Mutating an antibody Fv against an Inhibitor I9 domain-containing protein

The target is an Inhibitor I9 domain-containing protein from Ustilaginomycotina, possibly one domain of it.

Target sequence: MAEHKPYMVIFKDGTPQSAIEEQKTKVQQAGGTIKQTFDSSIMKGFAATLPDSFAQELTTASVGGKHEHIEYVEPDSEVKTV

Starting Fv, numbered sequentially along each chain: VH: EVQLVESGGGLVQPKGSLKLSCAASGFTFIKYGMNWVRQAPGKGLEWVARINHKVRNYVTYYADSVKDRFTISRDDSQSMLYLQMNNLKTEDTAMYYCVRGIYGYWGQGTSVTVSS VL: DIQMTQSPASLSASVGETVTITCRASGNIDNYLAWFQQKQGKSPQLLVYNANNLLDGVPSRFSGSGSGTQYSLKINSLQPEDFGSYYCQHYLSRMLTFGGGTKLEIK

This is the structural model for those sequences.
């Protein structure tokens, strides 16, 4: 059974909005759900539920700054606690 | 290069106070939640406190062992993390590490000794 | 909060041996688990994140496995530089909870 868990996806400074929307679309196509979008001068990204396999792929692709647009992917443990 | 440099440790008497600092560089500090983790001499690792980033409203969490005595804070304009430690006890003696995120980068630590 | 029980607390092994260190969680932590290596006098360094993802630059003789409440770190063909202390840590909740540690010593 595929497990969906909450994650944050945070983008590098200067990432085009089109690339952010493209990534949101990929999340939805993988069966995930966007829960919150962050679009401020200090931080751009989104919180979403993702299948673990997709989240692991994004995390692995982003570790060490390897991804063109994604700075990091991490579990979102704080929003869910109440 | 990501760097976390802790400072402010030293020798202090019980019931005293001390403020630790962590200077961050090599990354965009405001994007990350930050933690303090400590290690008593010859013992394991113990999480102490966390402060989240502005997007999560700078929410703070504390281990029960330090709640109401320690205060974690941050200054995003200077890329600094702080730990104000009040009413210190001998069991607070440890190396204190600044930690970025949930498991990422660790500083080298600053030593705190609480002794009469 | 979910507690971590790490075993063994200490382990003696020879170069070339294979060892396994385990962590048991008091409840399901959904692979929100990391493994760290700490050498004497140094800060901990990440080896494995999300239970089974090896950090780039970590030798392939290290591997993480497990799910639910039980997780393992396996070290194949031990090298002299692998001796030190190892910790698991979960990050399911807003706390960072560590196992008690395993001291891996040369036999």
């Amino acid at each position: 059974m595929a497990e969906h868990k909450p994650y944050m996806v945070i983008f590098k400074d200067g990432t085009p909005q089109s690339a952010i929307e493209e990534q949101k679309t990929k999340v939805q196509q993988a069966g995930g759900t966007i829960k919150q979008t962050f679009d401020s001068s200090i931080m751009k990204g989104f919180a979403a539920t993702l299948p673990d396999s997709f989240a692991q792929e994004l995390t692995t692709a982003s570790v060490g700054g390897k991804h063109e647009h994604i700075e990091y992917v991490e579990p979102d443990s704080e929003v869910k606690t109440v | 290069e990501v760097q976390l440099v802790e400072s402010g440790g030293g020798l202090v008497q019980p019931k005293g106070s001390l403020k630790l600092s962590c200077a961050a560089s090599g990354f965009t500090f405001i994007k990350y939640g930050m933690n303090w983790v400590r290690q008593a001499p010859g013992k394991g690792l113990e999480w102490v406190a966390r402060i989240n980033h502005k997007v999560r409203n700078y929410v703070t969490y504390y281990a029960d062992s330090v709640k109401d005595r320690f205060t974690i804070s941050r200054d995003d304009s200077q890329s600094m993390l702080y730990l104000q430690m009040n009413n210190l006890k001998t069991e607070d003696t440890a190396m204190y590490y600044c930690v970025r995120g949930i498991y990422g980068y660790w500083g080298q630590g600053t030593s705190v000794t609480v002794s009469s | 909060d979910i507690q971590m029980t790490q075993s063994p607390a200490s382990l003696s092994a020879s170069v070339g041996e294979t060892v396994t260190i385990t962590c048991r969680a008091s409840g399901n932590i959904d692979n929100y688990l990391a493994w760290f290596q700490q050498k004497q006098g140094k800060s901990p360094q990440l080896l494995v994140y999300n239970a089974n993802n090896l950090l780039d630059g970590v030798p392939s003789r290290f591997s993480g496995s497990g799910s639910g409440t039980q997780y393992s770190l396996k070290i194949n063909s031990l090298q002299p530089e692998d001796f030190g202390s190892y910790y698991c840590q979960h990050y399911l909740s807003r706390m960072l909870t560590f196992g008690g540690g395993t001291k891996l010593e040369i036999k």

Every structure and change in binding described here is a prediction, with no measurement behind it.

What happens with heavy-chain V55F and R56L plus light-chain Y32W?

Result: The calculation disfavors the mutant, so the starting design remains the running best. Heavy-chain R56 has a hydrogen bond to target Q36 and a salt bridge to D76, and leucine can form neither. Heavy-chain F55 trades target F38 for S40 and I42, while light-chain W32 trades target Y7 and P75 for P6 and S77.

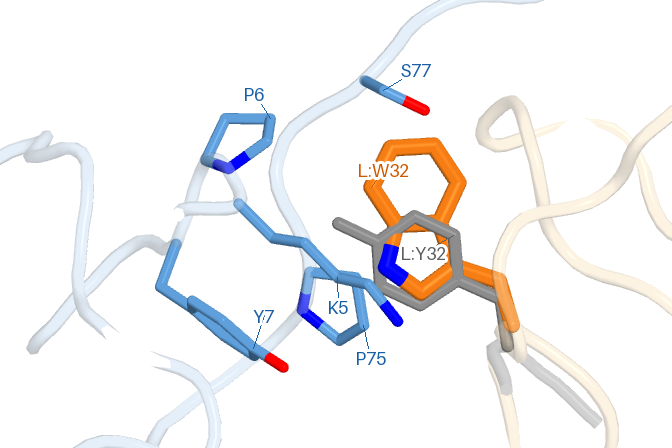
Light-chain Y32W near target K5, Y7 and P75, with the old side chain gray, the new one orange and target residues blue. The close-ups each come from a single predicted structure, whose polar contacts are dashed; the discussion ignores those that don't recur across predictions.

How about heavy-chain R56P with light-chain Y49H and N53S?

Result: This is strongly disfavored. The complex cannot be modelled reliably, so the new contacts are unknown. Proline cannot supply the arginine's salt bridge and may also distort the loop.

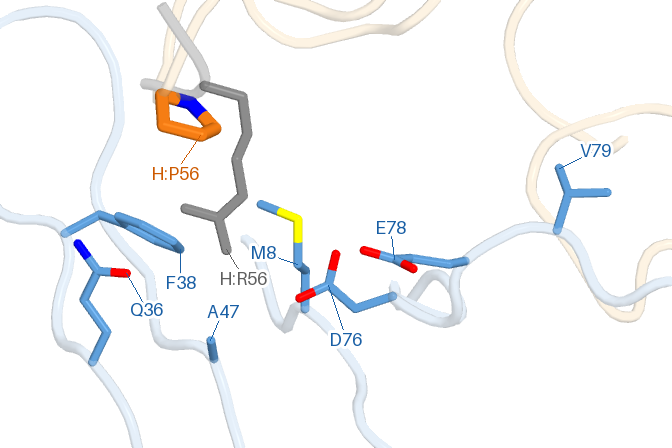
Heavy-chain R56P near target Q36, F38 and D76.

What do light-chain D30N, Y32W and M95L do together?

Result: They are favored and give a new running best. Light-chain D30 sits near the similarly negative target E3, whereas neutral N30 hydrogen-bonds to target D52 and Q56, plausibly relieving repulsion. Light-chain W32 now lies against target Y7, A55 and Q56, and the new leucine reaches target V79. Heavy-chain R50 gains a salt bridge to target E74, though light-chain D56 loses one to target K66.

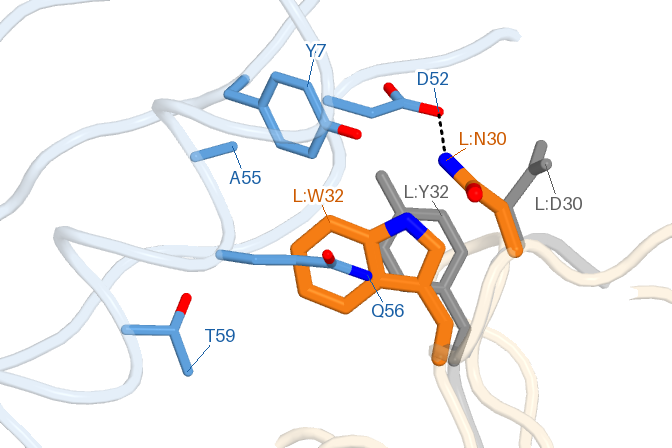
Light-chain Y32W and D30N near target Y7, D52 and Q56, with the old binder laid onto the new pose.

Where do heavy-chain K31W and Y32L plus light-chain N31Q lead?

Result: The calculation strongly disfavors them and finds no dependable placement. Heavy-chain K31 pairs with target D13 and E71, and heavy-chain Y32 hydrogen-bonds to that same glutamate. Hydrophobic replacements probably suit this acidic patch poorly.

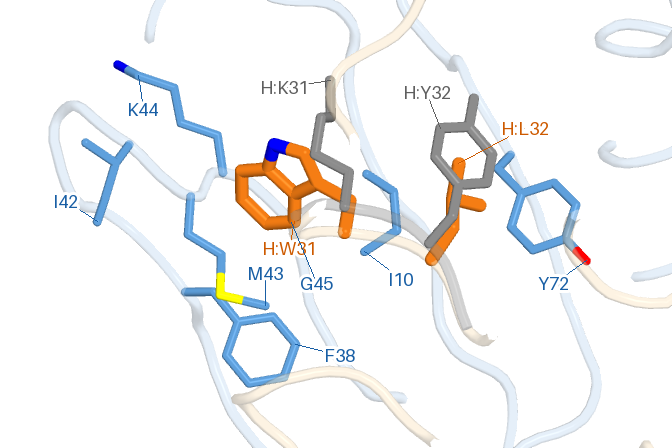
Heavy-chain K31W and Y32L near target I10, M43 and Y72.

What of heavy-chain R56N and I102V with light-chain S93T?

Result: The mutant is disfavored. Heavy-chain N56 hydrogen-bonds to target D76 but gives up the salt bridge and the contacts with target M8 and Q36. Those losses may outweigh the new packing of light-chain T93 against target E78 and V79.

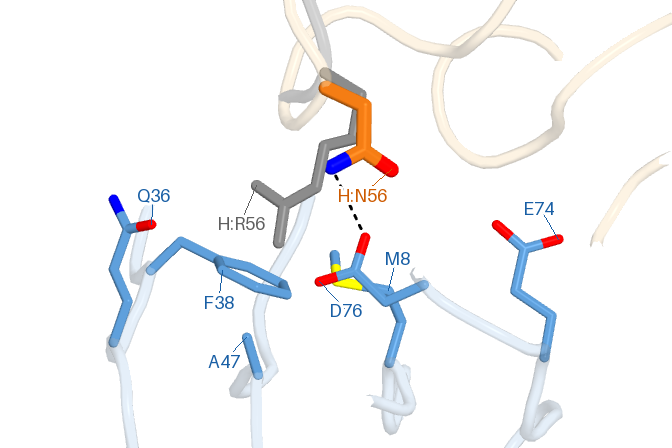
Heavy-chain R56N near target M8, Q36 and D76.

How does heavy-chain R50I fare alongside light-chain W32F and L92D?

Result: It is disfavored by the calculation. Isoleucine removes the salt bridge to target E74. The smaller ring of light-chain F32 keeps target Y7 but leaves the helix at A55 and Q56, and light-chain D92 finds no lasting partner.

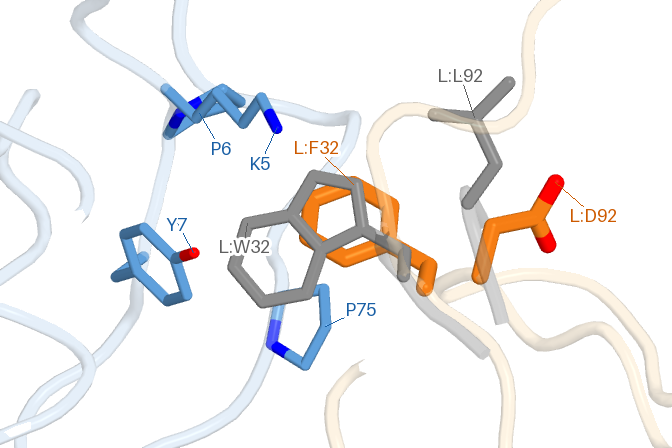
Light-chain W32F and L92D near target K5, Y7 and P75, with the old binder laid onto the new pose.

What follows from heavy-chain N52E and I102V with light-chain L92G?

Result: The calculation favors this mutant, which becomes the running best. The mutated residues hardly meet the target before or after, so their own contacts offer no explanation. The effect may be indirect: heavy-chain R56 releases target Q36 and engages target E74 and the P75 backbone.

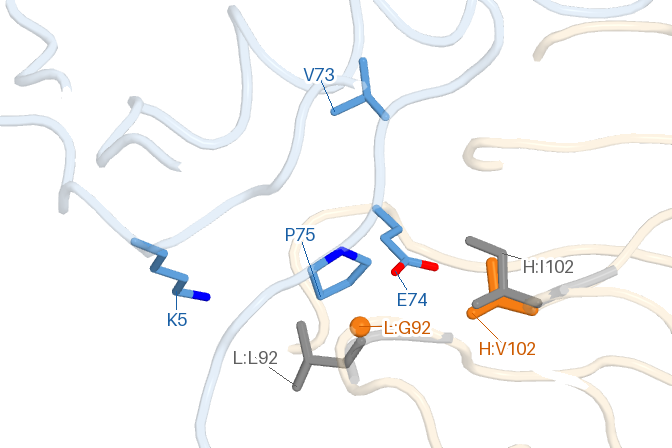
Heavy-chain I102V and light-chain L92G near target V73, E74 and P75.

And heavy-chain V55F and R56N with light-chain R94P?

Result: These are strongly disfavored. Heavy-chain N56 offers only a hydrogen bond to target D76 in place of salt bridges to E74 and D76. Light-chain P94 loses the arginine's hydrogen bonds to the target backbone at P75 and S77. New contacts between heavy-chain F55 and target S40 and I42 apparently do not compensate.

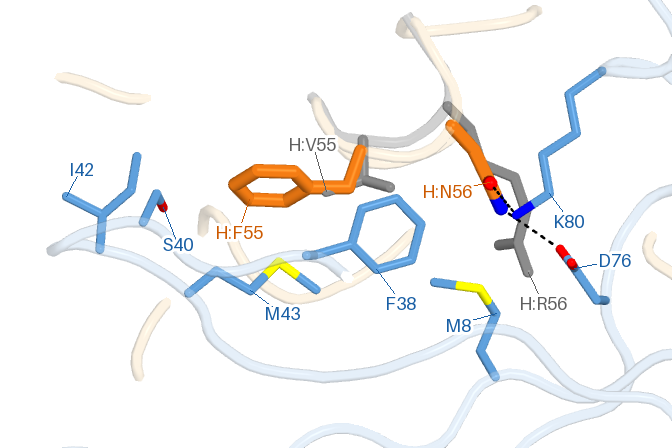
Heavy-chain V55F and R56N near target F38, M43 and D76.

What if heavy-chain Y32F joins light-chain G92A and L95Q?

Result: The combination is disfavored. Heavy-chain F32 stays against target E71 and Y72 but lacks the hydroxyl that bonds to E71. Polar light-chain Q95 keeps target V79 and loses T81, while heavy-chain R56 lets go of target E74 and P75. The responsible change cannot be singled out.

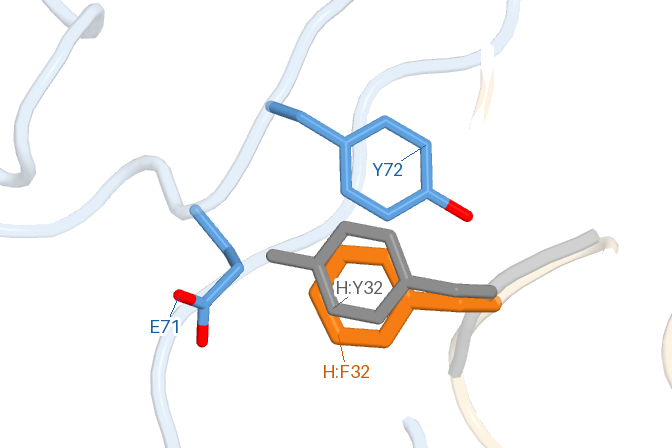
Heavy-chain Y32F beside target E71 and Y72.

How do heavy-chain T28Y and R56K plus light-chain W32L compare?

Result: The calculation strongly disfavors them. Heavy-chain K56 keeps the salt bridge to target D76 but loses M8, E74 and P75, suggesting that charge alone cannot replace arginine's broad hydrogen-bonding tip. Heavy-chain Y28 gives up a hydrogen bond to target D13, and light-chain L32 only grazes target Y7 and P75.

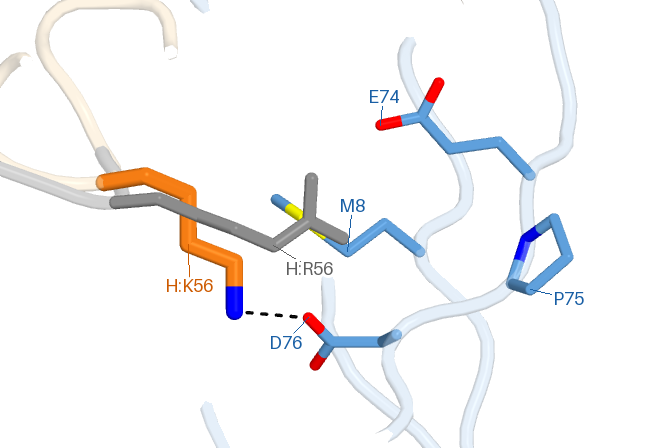
Heavy-chain R56K near target M8, E74 and D76.

What comes of heavy-chain Y32R and Y103E with light-chain Y91K?

Result: This mutant is disfavored. Salt bridges do form, from heavy-chain R32 to target E71 and from light-chain K91 to target E74, but heavy-chain R56 loses its own to that E74. The new pairs may not repay the cost of stripping water from their charges.

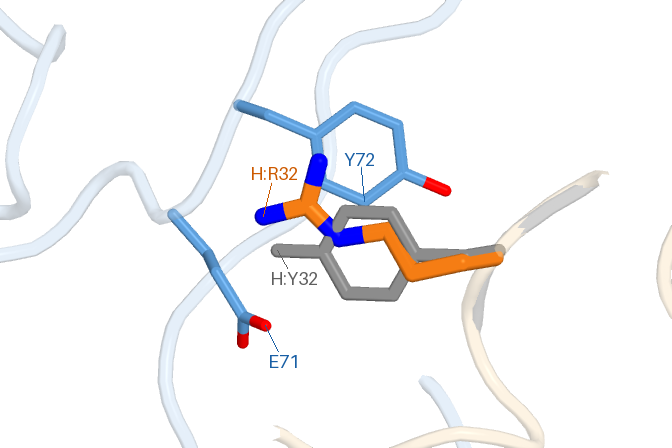
Heavy-chain Y32R beside target E71 and Y72.

What about light-chain W32F, N50K and L95F?

Result: They are strongly disfavored. Light-chain F32 lacks tryptophan's ring NH and loses the hydrogen bond to target Y7, along with contact with A55. Light-chain F95 leaves target V79 and T81, perhaps because a rigid ring fits there less well. Light-chain K50 simply maintains contact with target Q56.

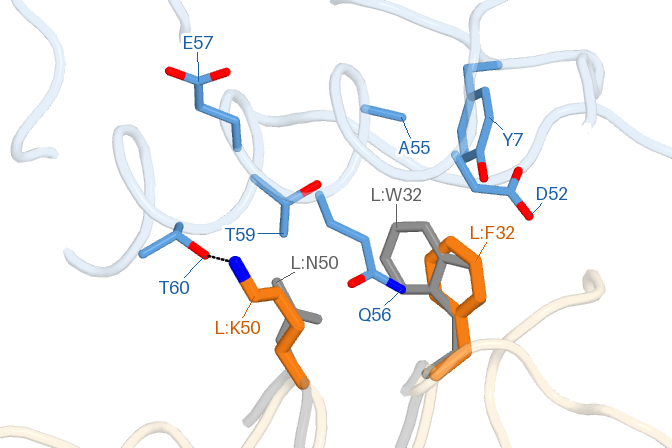
Light-chain W32F and N50K near target Y7, A55 and Q56.

How does heavy-chain R56K do with light-chain Y49G and L95T?

Result: The calculation strongly disfavors it, and the modelled complex is too uncertain to read. Glycine removes the ring that rests on target T60 and V63, and threonine shortens the side chain reaching target V79 and T81. With the arginine also replaced, several footholds probably weaken together.

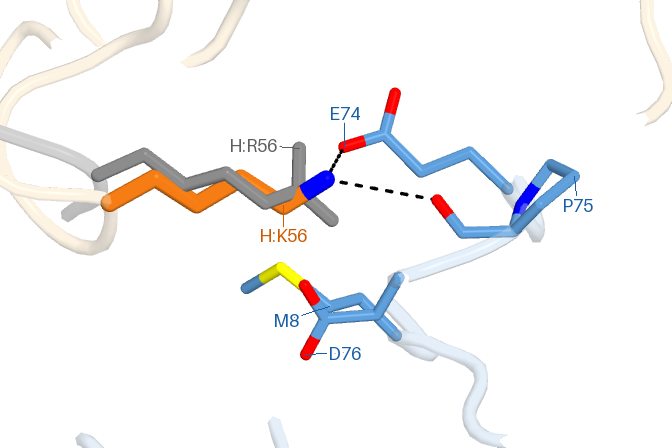
Heavy-chain R56K near target E74, P75 and D76.

What does light-chain Y91T do alone?

Result: It is favored and joins the running best. Either side chain only brushes target P75, so direct contact does not explain this. The smaller residue may let its neighbors settle, since heavy-chain V102 and Y103 gain packing against target E74 and T59, respectively. Heavy-chain R56 returns from target E74 and P75 to Q36, so those earlier bonds appear dispensable.

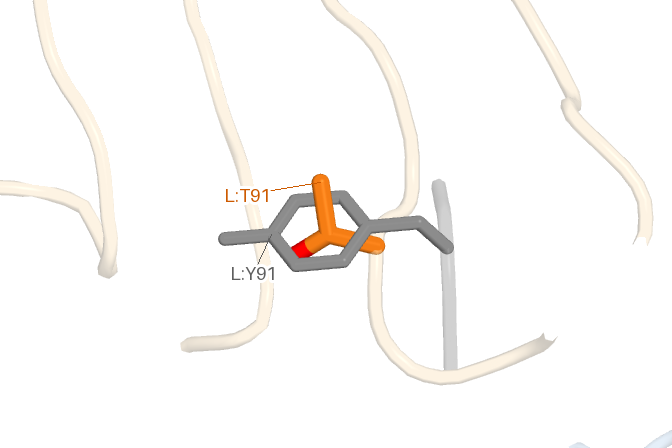
Light-chain Y91T, with no target residue near enough to draw.

Where do heavy-chain K31P and R56Q plus light-chain N28H take the design?

Result: The mutant is strongly disfavored. Heavy-chain P31 loses the salt bridges to target D13 and E71 and the hydrogen bond to the F11 backbone. Heavy-chain Q56 holds only a hydrogen bond to target D76, and light-chain H28 stays off the target. Removing positive charge from both acidic patches is the likely cost.

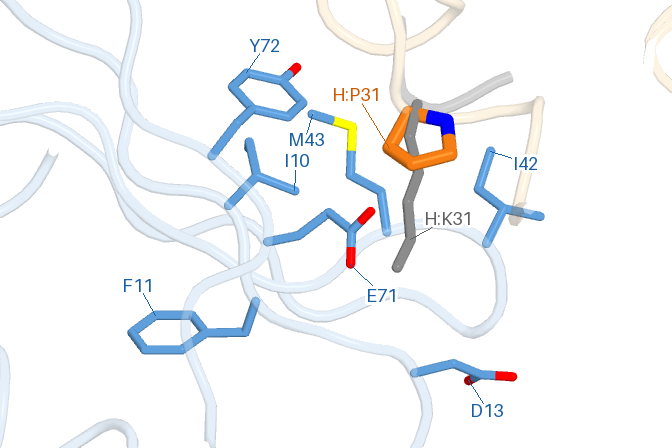
Heavy-chain K31P near target F11, D13 and E71.

And light-chain T91Q by itself?

Result: The calculation disfavors it. Contact with target P75 remains marginal, but light-chain W32 loses a hydrogen bond to target D52 and light-chain Y49 leaves target T60. Since threonine is favored over both glutamine and tyrosine, a compact side chain may suit this position.

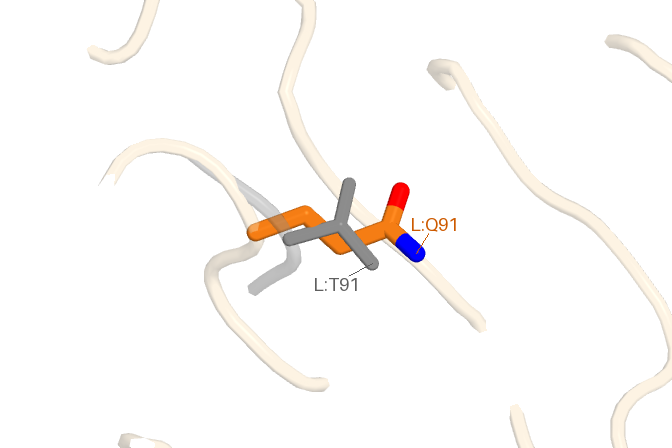
Light-chain T91Q, with no target residue near enough to draw.

What happens when heavy-chain Y32F accompanies light-chain N28F and Y49V?

Result: This is favored, and all three mutations enter the running best. Light-chain V49 keeps target V63 but gives up hydrogen bonds to T60 and K66. Light-chain N53 and L55 now meet target T60 and V63, respectively, perhaps because valine leaves them room. Heavy-chain F32 again loses its hydrogen bond to target E71, and light-chain F28 makes no lasting contact.

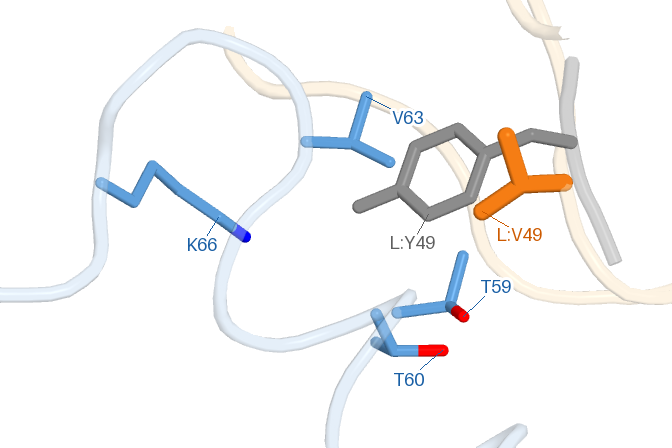
Light-chain Y49V near target T60, V63 and K66.

How do heavy-chain F32Y and R56L fare with light-chain R94P?

Result: They are strongly disfavored by the calculation. Tyrosine restores the hydrogen bond to target E71, but replacing the arginines removes their salt bridges to target D76 and their hydrogen bonds to target Q36 and the P75 and S77 backbone. Those losses probably dominate.

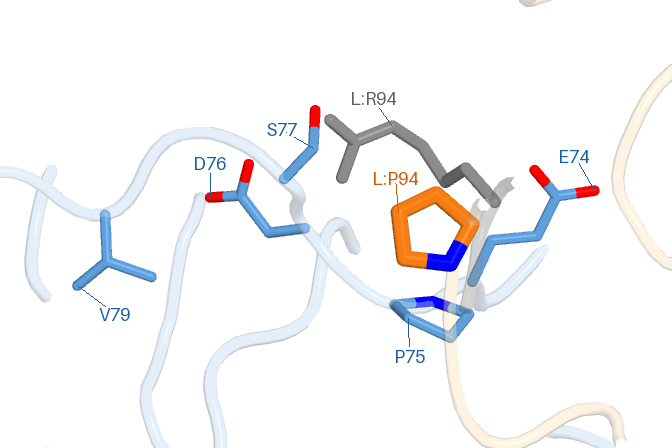
Light-chain R94P near target P75, D76 and S77.

The overall best carries heavy-chain Y32F, N52E and I102V with light-chain N28F, D30N, Y32W, Y49V, Y91T, L92G and M95L. The calculation strongly favors it over the start and models its interface with confidence.

Final sequence: VH: EVQLVESGGGLVQPKGSLKLSCAASGFTFIKFGMNWVRQAPGKGLEWVARIEHKVRNYVTYYADSVKDRFTISRDDSQSMLYLQMNNLKTEDTAMYYCVRGVYGYWGQGTSVTVSS VL: DIQMTQSPASLSASVGETVTITCRASGFINNWLAWFQQKQGKSPQLLVVNANNLLDGVPSRFSGSGSGTQYSLKINSLQPEDFGSYYCQHTGSRLLTFGGGTKLEIK

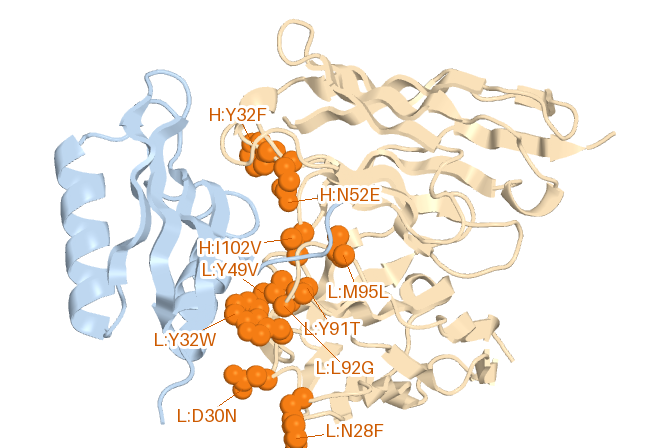
The final complex, with the target pale blue, the binder pale orange and side chains that differ from the start as orange spheres.

What, then, does this target want? The predictions favor well-placed positive side chains: heavy-chain K31 at target D13 and E71, heavy-chain R50 at target E74, and heavy-chain R56 with light-chain R94 at target D76. Around these they favor a large hydrogen-bonding ring, light-chain W32, between target Y7 and the helix, with neutral light-chain N30 by target D52 and an aromatic heavy-chain residue 32 against target Y72. Modest hydrophobic side chains complete the fit: heavy-chain V55 on target F38 and M43, light-chain V49 on target V63, and light-chain L95 on target V79.

The predictions discourage replacing those positive residues, shrinking light-chain W32, adding charges merely to make salt bridges, or putting a larger side chain in place of light-chain T91. Only that last preference comes from single mutations, and the rest are inferred from combinations.